Designing a minibinder against a Vibrio immunoglobulin-like domain

The target is an immunoglobulin-like domain-containing protein from Vibrio, possibly just one domain of it. The site spans strands and loops, mixing hydrophobic side chains, acidic groups and accessible backbone.

Target sequence: MIDTAPEKTTITDTIDVVTVDLSADVATIAEGVDGDNQPNQITYTATLSGGVANNDITVTLANGEEIVIKAGDSSGNVSIDVQDDDVYQDSEIIENNINTVVEGAGNPQLEFLVKAEDTGATVTVA

Starting binder, a helical protein of 69 residues: SREERQELVQELAQRAYEAYRAAGGERLSYEELREIFLEAYEEIFGPIDDDDEDLFENYFENFVALLSR

Every outcome here is a computational prediction, and the structures too are computed rather than measured. Each mutant is built from, and compared with, the best design so far. Mutated residues are the binder's, and the residues they contact are the target's.

Problem. In helix 1, Arg5 forms a salt bridge with Glu117, and Gln14 hydrogen-bonds to the Ile15 backbone. What do p.Arg5Glu and p.Gln14His do?

Solution. The modelled interface improves, and both are kept. Glu5 packs against Ala116 and Glu117, bonding to the latter's backbone despite their like charges. His14 reaches Ile11 and the Asp13 backbone. The salt bridge appears dispensable.

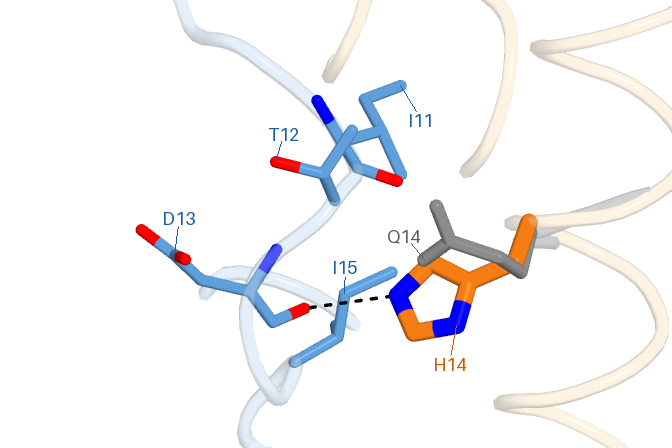
p.Gln14His beside target Ile11, Asp13 and Ile15, with the old side chain gray and overlaid on the new pose, the new one orange and target residues blue. Only one of the repeated predictions is pictured each time, with dashes for its possible hydrogen bonds; the description keeps to bonds found in a majority of the models.

Problem. Glu5 touches Ala116 and Glu117, Gln6 contacts Val17 and Ser49, and the terminal Arg69 bonds to backbone at Thr9 and Leu110. How do p.Glu5Met, p.Gln6Lys and p.Arg69Asn fare?

Solution. The calculation strongly disfavors them. It finds no reliable placement for the binder, so the new contacts are unknown.

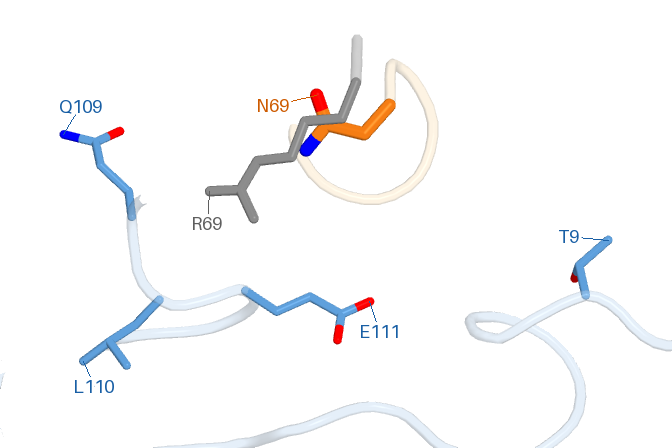
p.Arg69Asn near target Thr9, Leu110 and Glu111.

Problem. Gln6 lies against Val17 and bonds to the Ser49 backbone, while Asn62 in helix 3 touches Phe112, Val114 and the Leu113 backbone. What follows from p.Gln6Arg with p.Asn62Ala?

Solution. This mutant is favored and becomes the best design so far. Arg6 stretches across Val17, Thr19, Ser49 and Gly50. Ala62 touches only Phe112, which the binder's Phe63 now also meets. Arginine's reach may help, as may alanine's small size.

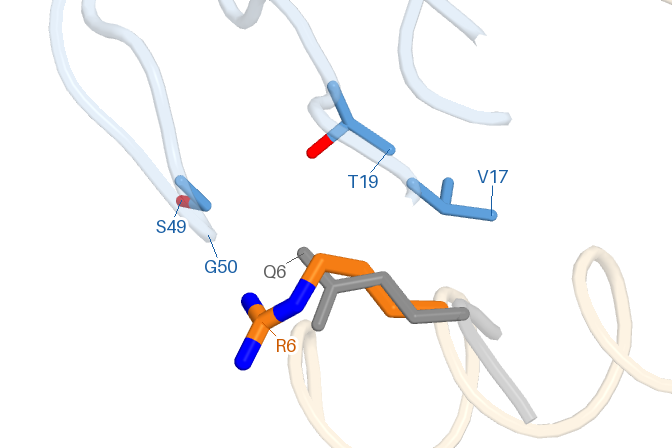
p.Gln6Arg with target Val17, Thr19, Ser49 and Gly50.

Problem. His14 grazes Ile11 and Ile15, Tyr17 rests on Ile11, and Glu61 has no lasting contact. What about p.His14Gln, p.Tyr17Lys and p.Glu61Asp?

Solution. The modelled interface improves, and all three carry forward. The restored Gln14 packs against Ile15, Lys17 brushes it, and Asp61 stays clear. Contact with Ile11 seems unnecessary, and the earlier histidine may have been a passenger.

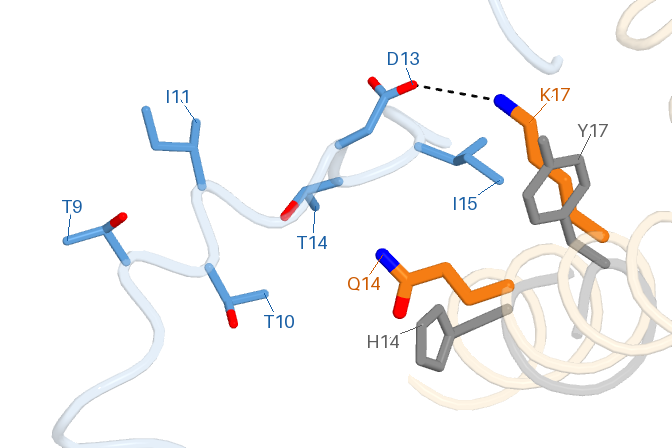
p.His14Gln and p.Tyr17Lys near target Ile11, Thr14 and Ile15.

Problem. Lys17 skims Ile15, while Arg69 lies against Glu111 and bonds to the backbone of Leu110 and Glu111. How do p.Lys17Gly and p.Arg69Glu compare?

Solution. They are disfavored. Neither new residue holds a contact. Glutamate is probably repelled by the target's Glu111, and glycine may loosen helix 1.

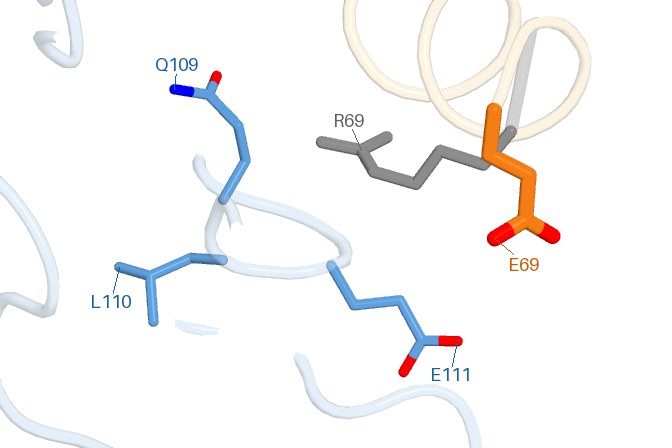
p.Arg69Glu near target Gln109, Leu110 and Glu111.

Problem. Lys17 lightly touches Ile15, and Ala62 sits against Phe112. What results from p.Lys17His and p.Ala62Ser?

Solution. The modelled interface deteriorates. His17 reaches Ile11, and Ser62 keeps Phe112 while bonding to the Leu113 backbone. The added contacts do not explain the decline, although burying a hydroxyl beside an aromatic ring could be costly.

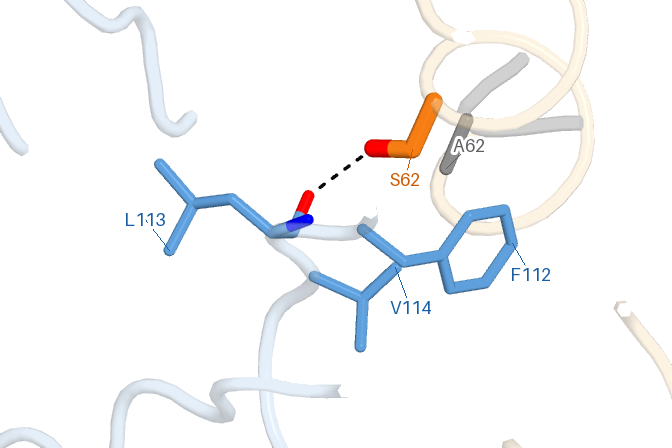
p.Ala62Ser beside target Phe112, Leu113 and Val114.

Problem. Arg2 forms a salt bridge with Asp21 and contacts Ala116 and Asp118. Ala13 and Leu66 each touch Ile15 and Phe112. What happens with p.Arg2Val, p.Ala13Val and p.Leu66Asp?

Solution. The calculation heavily disfavors this mutant. Val2 only grazes the target, Val13 keeps both partners, and Asp66 loses Ile15. Valine is probably too short at position 2, and aspartate puts a charge against a hydrophobic patch.

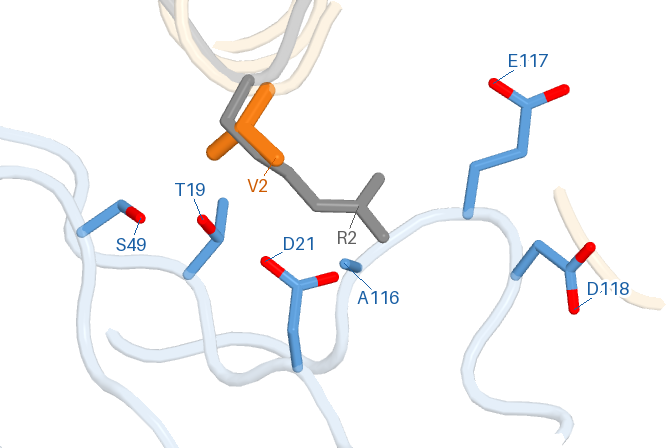
p.Arg2Val near target Asp21, Ala116 and Asp118.

Problem. Ala13 rests on Ile15 and Phe112, and Arg69 engages Leu110 and Glu111. What is the effect of p.Ala13Glu with p.Arg69Gln?

Solution. The modelled interface deteriorates sharply. Glu13 meets the same hydrophobic pair, where its charge is likely unwelcome. Gln69 makes only glancing contact, without arginine's backbone bonds, and the binder's Leu66 slips off Ile15.

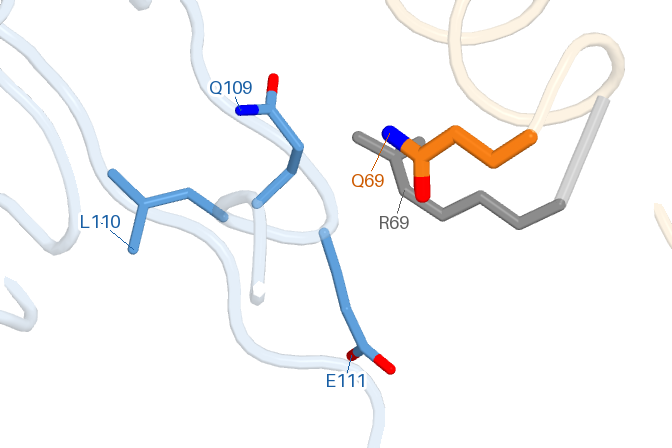
p.Arg69Gln near target Gln109, Leu110 and Glu111.

Problem. Asn58 touches Val114 and Lys115 and bonds to the latter's backbone, while Phe63 meets Phe112. How do p.Asn58Ser and p.Phe63Tyr fare?

Solution. They are strongly disfavored. Ser58 still touches Lys115 but loses Val114 and the hydrogen bond, presumably for lack of reach. Tyr63 keeps Phe112, though its hydroxyl may fit poorly.

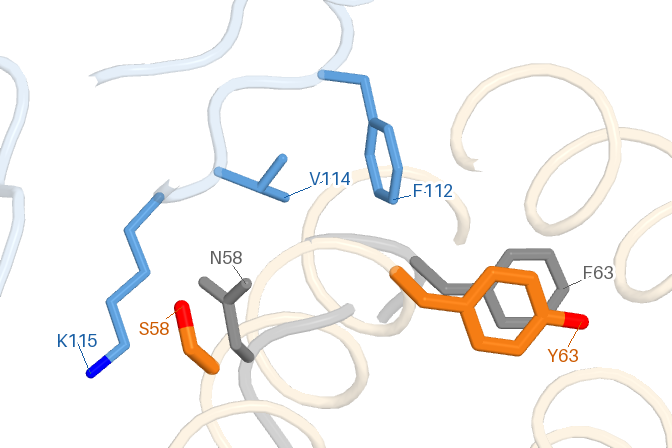
p.Asn58Ser and p.Phe63Tyr with target Phe112, Val114 and Lys115.

Problem. Arg2 pairs with Asp21, touches Ala116 and bonds to the Asp118 backbone. Leu12 has no lasting contact. What do p.Arg2Met and p.Leu12Met do?

Solution. The calculation favors them, giving a new best design so far. Met2 packs against Asp21 and Ala116, and the binder's Lys17 settles onto Ile15. A long neutral chain seems sufficient at position 2, though Met12, still away from the target, could contribute indirectly.

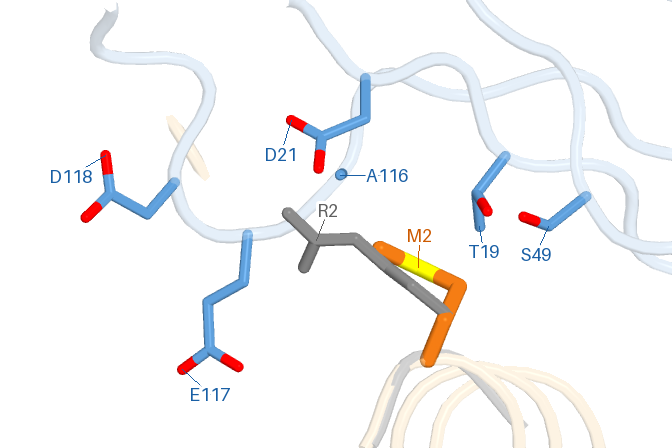
p.Arg2Met near target Asp21, Ala116 and Asp118.

Problem. Met2 touches Asp21 and Ala116, Glu5 contacts Ala116 and Glu117, and Glu18 has no steady partner. What comes of p.Met2Lys, p.Glu5Lys and p.Glu18Leu?

Solution. The modelled interface deteriorates. Lys2 and Lys5 form salt bridges with Asp21 and Glu117, respectively, but both give up Ala116, and the backbone bond to Glu117 disappears. Leu18 makes no steady contact. Exposed charge pairs may be worth less than the close fit they replace.

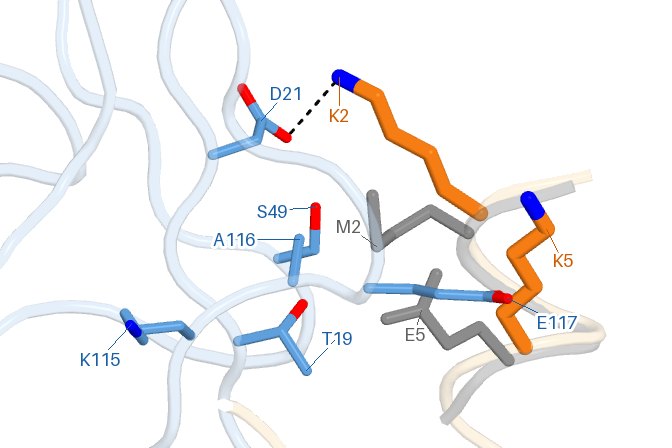
p.Met2Lys and p.Glu5Lys near target Asp21, Ala116 and Glu117.

Problem. Tyr59 lies on Val114 and Ala62 on Phe112. How do p.Tyr59Phe and p.Ala62Asn compare?

Solution. This pair is heavily disfavored. Phe59 keeps Val114, and Asn62 touches Phe112 and Val114. Elsewhere, the binder's Met2 loses Ala116 and its Arg69 stops packing against Glu111. A larger residue at 62 may shift the binder, but the missing tyrosine hydroxyl could also matter.

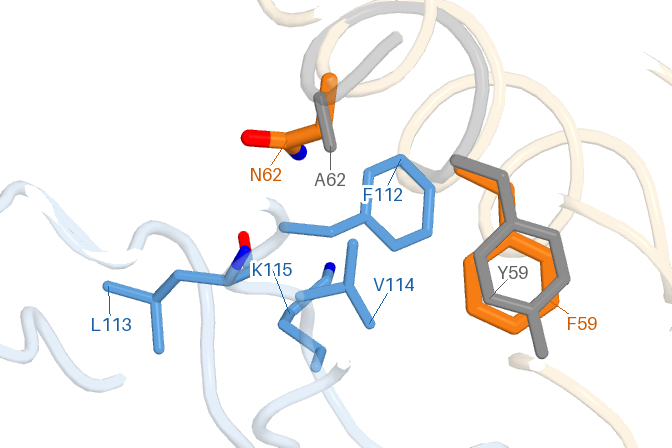
p.Ala62Asn and p.Tyr59Phe with target Phe112 and Val114.

Problem. Gln10 touches Thr14 and Val17 and bonds to the Ile15 backbone. Tyr30 and Glu53 lack steady contacts. What about p.Gln10Arg, p.Tyr30Arg and p.Glu53Arg?

Solution. The modelled interface fares about the same, and the mutations are not kept. Arg10 preserves the backbone bond and packs against Ile15 and Val17, while the other new arginines stay clear. The binder's Ala13 and Lys17 lose Ile15, so gains and losses may cancel.

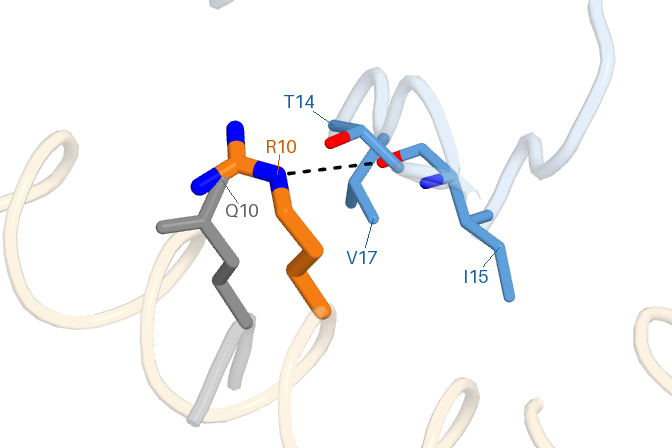
p.Gln10Arg with target Thr14, Ile15 and Val17.

Problem. Gln14 rests against Thr14 and Ile15, and Lys17 against Ile15. What follows from p.Gln14Glu with p.Lys17Tyr?

Solution. The calculation disfavors them. Both still touch Ile15, and Glu14 bonds to its backbone but loses Thr14. Making the binder more negative near the target's Asp13 is a possible cause.

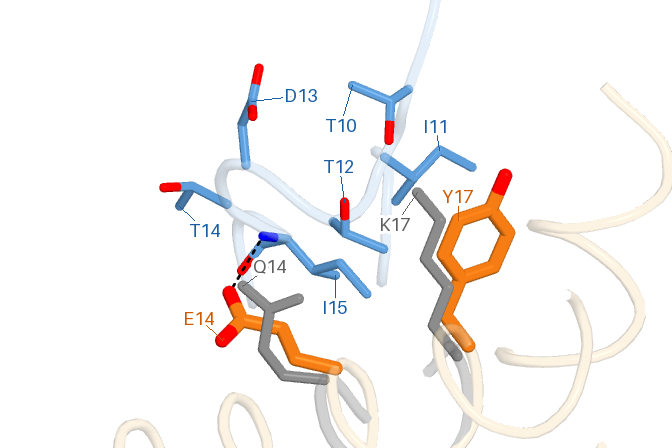
p.Gln14Glu and p.Lys17Tyr near target Asp13, Thr14 and Ile15.

Problem. Arg21 has no lasting contact, while Leu66 touches Ile15, Glu111 and Phe112. What results from p.Arg21Phe and p.Leu66Ile?

Solution. The modelled interface deteriorates. Phe21 stays clear and Ile66 keeps the same partners, so the contacts offer no explanation. Isoleucine's branching near the backbone may suit the helix less well.

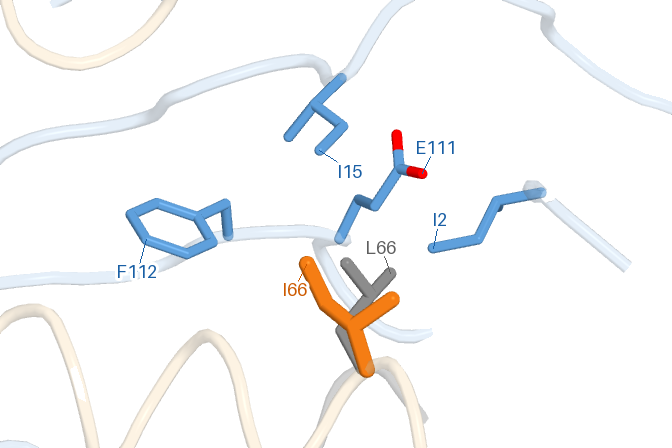
p.Leu66Ile with target Ile15, Glu111 and Phe112.

Problem. Glu5 contacts Ala116 and Glu117, and Leu66 spans Ile15, Glu111 and Phe112. How do p.Glu5His and p.Leu66Thr fare?

Solution. They are strongly disfavored. His5 preserves glutamate's contacts, but Thr66 retains only Glu111, and the binder's Phe63 loses Phe112. Uncovering the hydrophobic patch is the likelier cause.

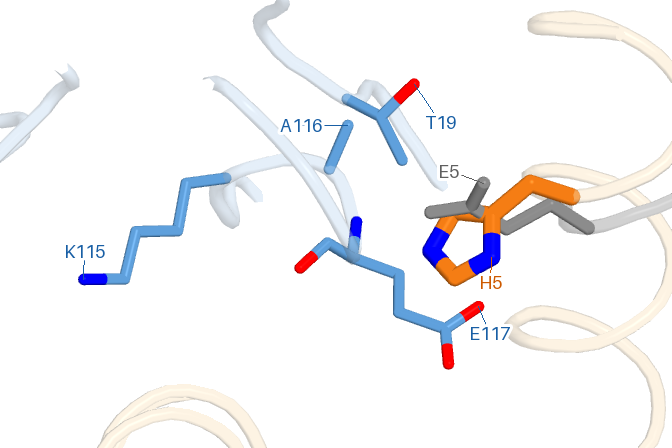
p.Glu5His near target Ala116 and Glu117.

The best design overall is the mutant that introduced Met2 and Met12. It also carries p.Arg5Glu, p.Gln6Arg, p.Tyr17Lys, p.Glu61Asp and p.Asn62Ala. Its interface is confidently predicted, and the calculation favors it far above the start.

Final sequence: SMEEERELVQEMAQRAKEAYRAAGGERLSYEELREIFLEAYEEIFGPIDDDDEDLFENYFDAFVALLSR

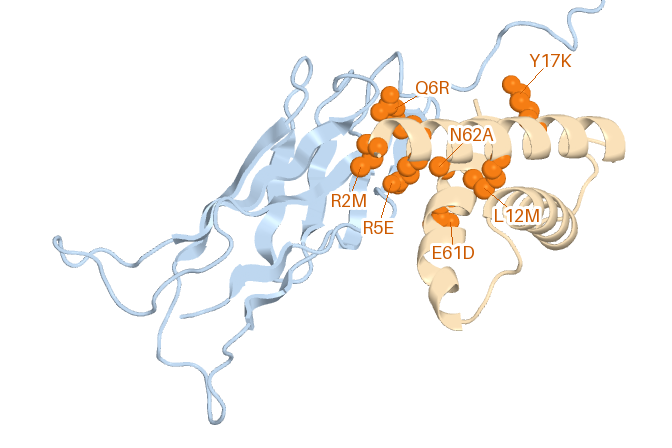
The final complex, with the target pale blue, the binder pale orange and side chains that differ from the start as orange spheres.

Every mutant combines mutations, so preferences at single positions are inferences. The predictions favor covering the target's Ile15, Val17, Phe112 and Val114 with binder helices 1 and 3, using small alanines at 13 and 62 and hydrophobic side chains at Val9, Tyr59, Phe63 and Leu66. Around these, the binder's Gln10 (or arginine), Asn58 and Arg69 hydrogen-bond to target backbone, while Gln14 and Lys17 flank the target's Ile15. Near the binder's N terminus, the predictions favor long side chains at Met2 and Arg6, with Glu5 fitted against the target's Ala116 and Glu117.

They argue against charge at binder positions 13 and 66, polar residues at 62 and 66, and shortening Asn58 or Arg69. They also discourage trading close packing for salt bridges simply because the target is acidic.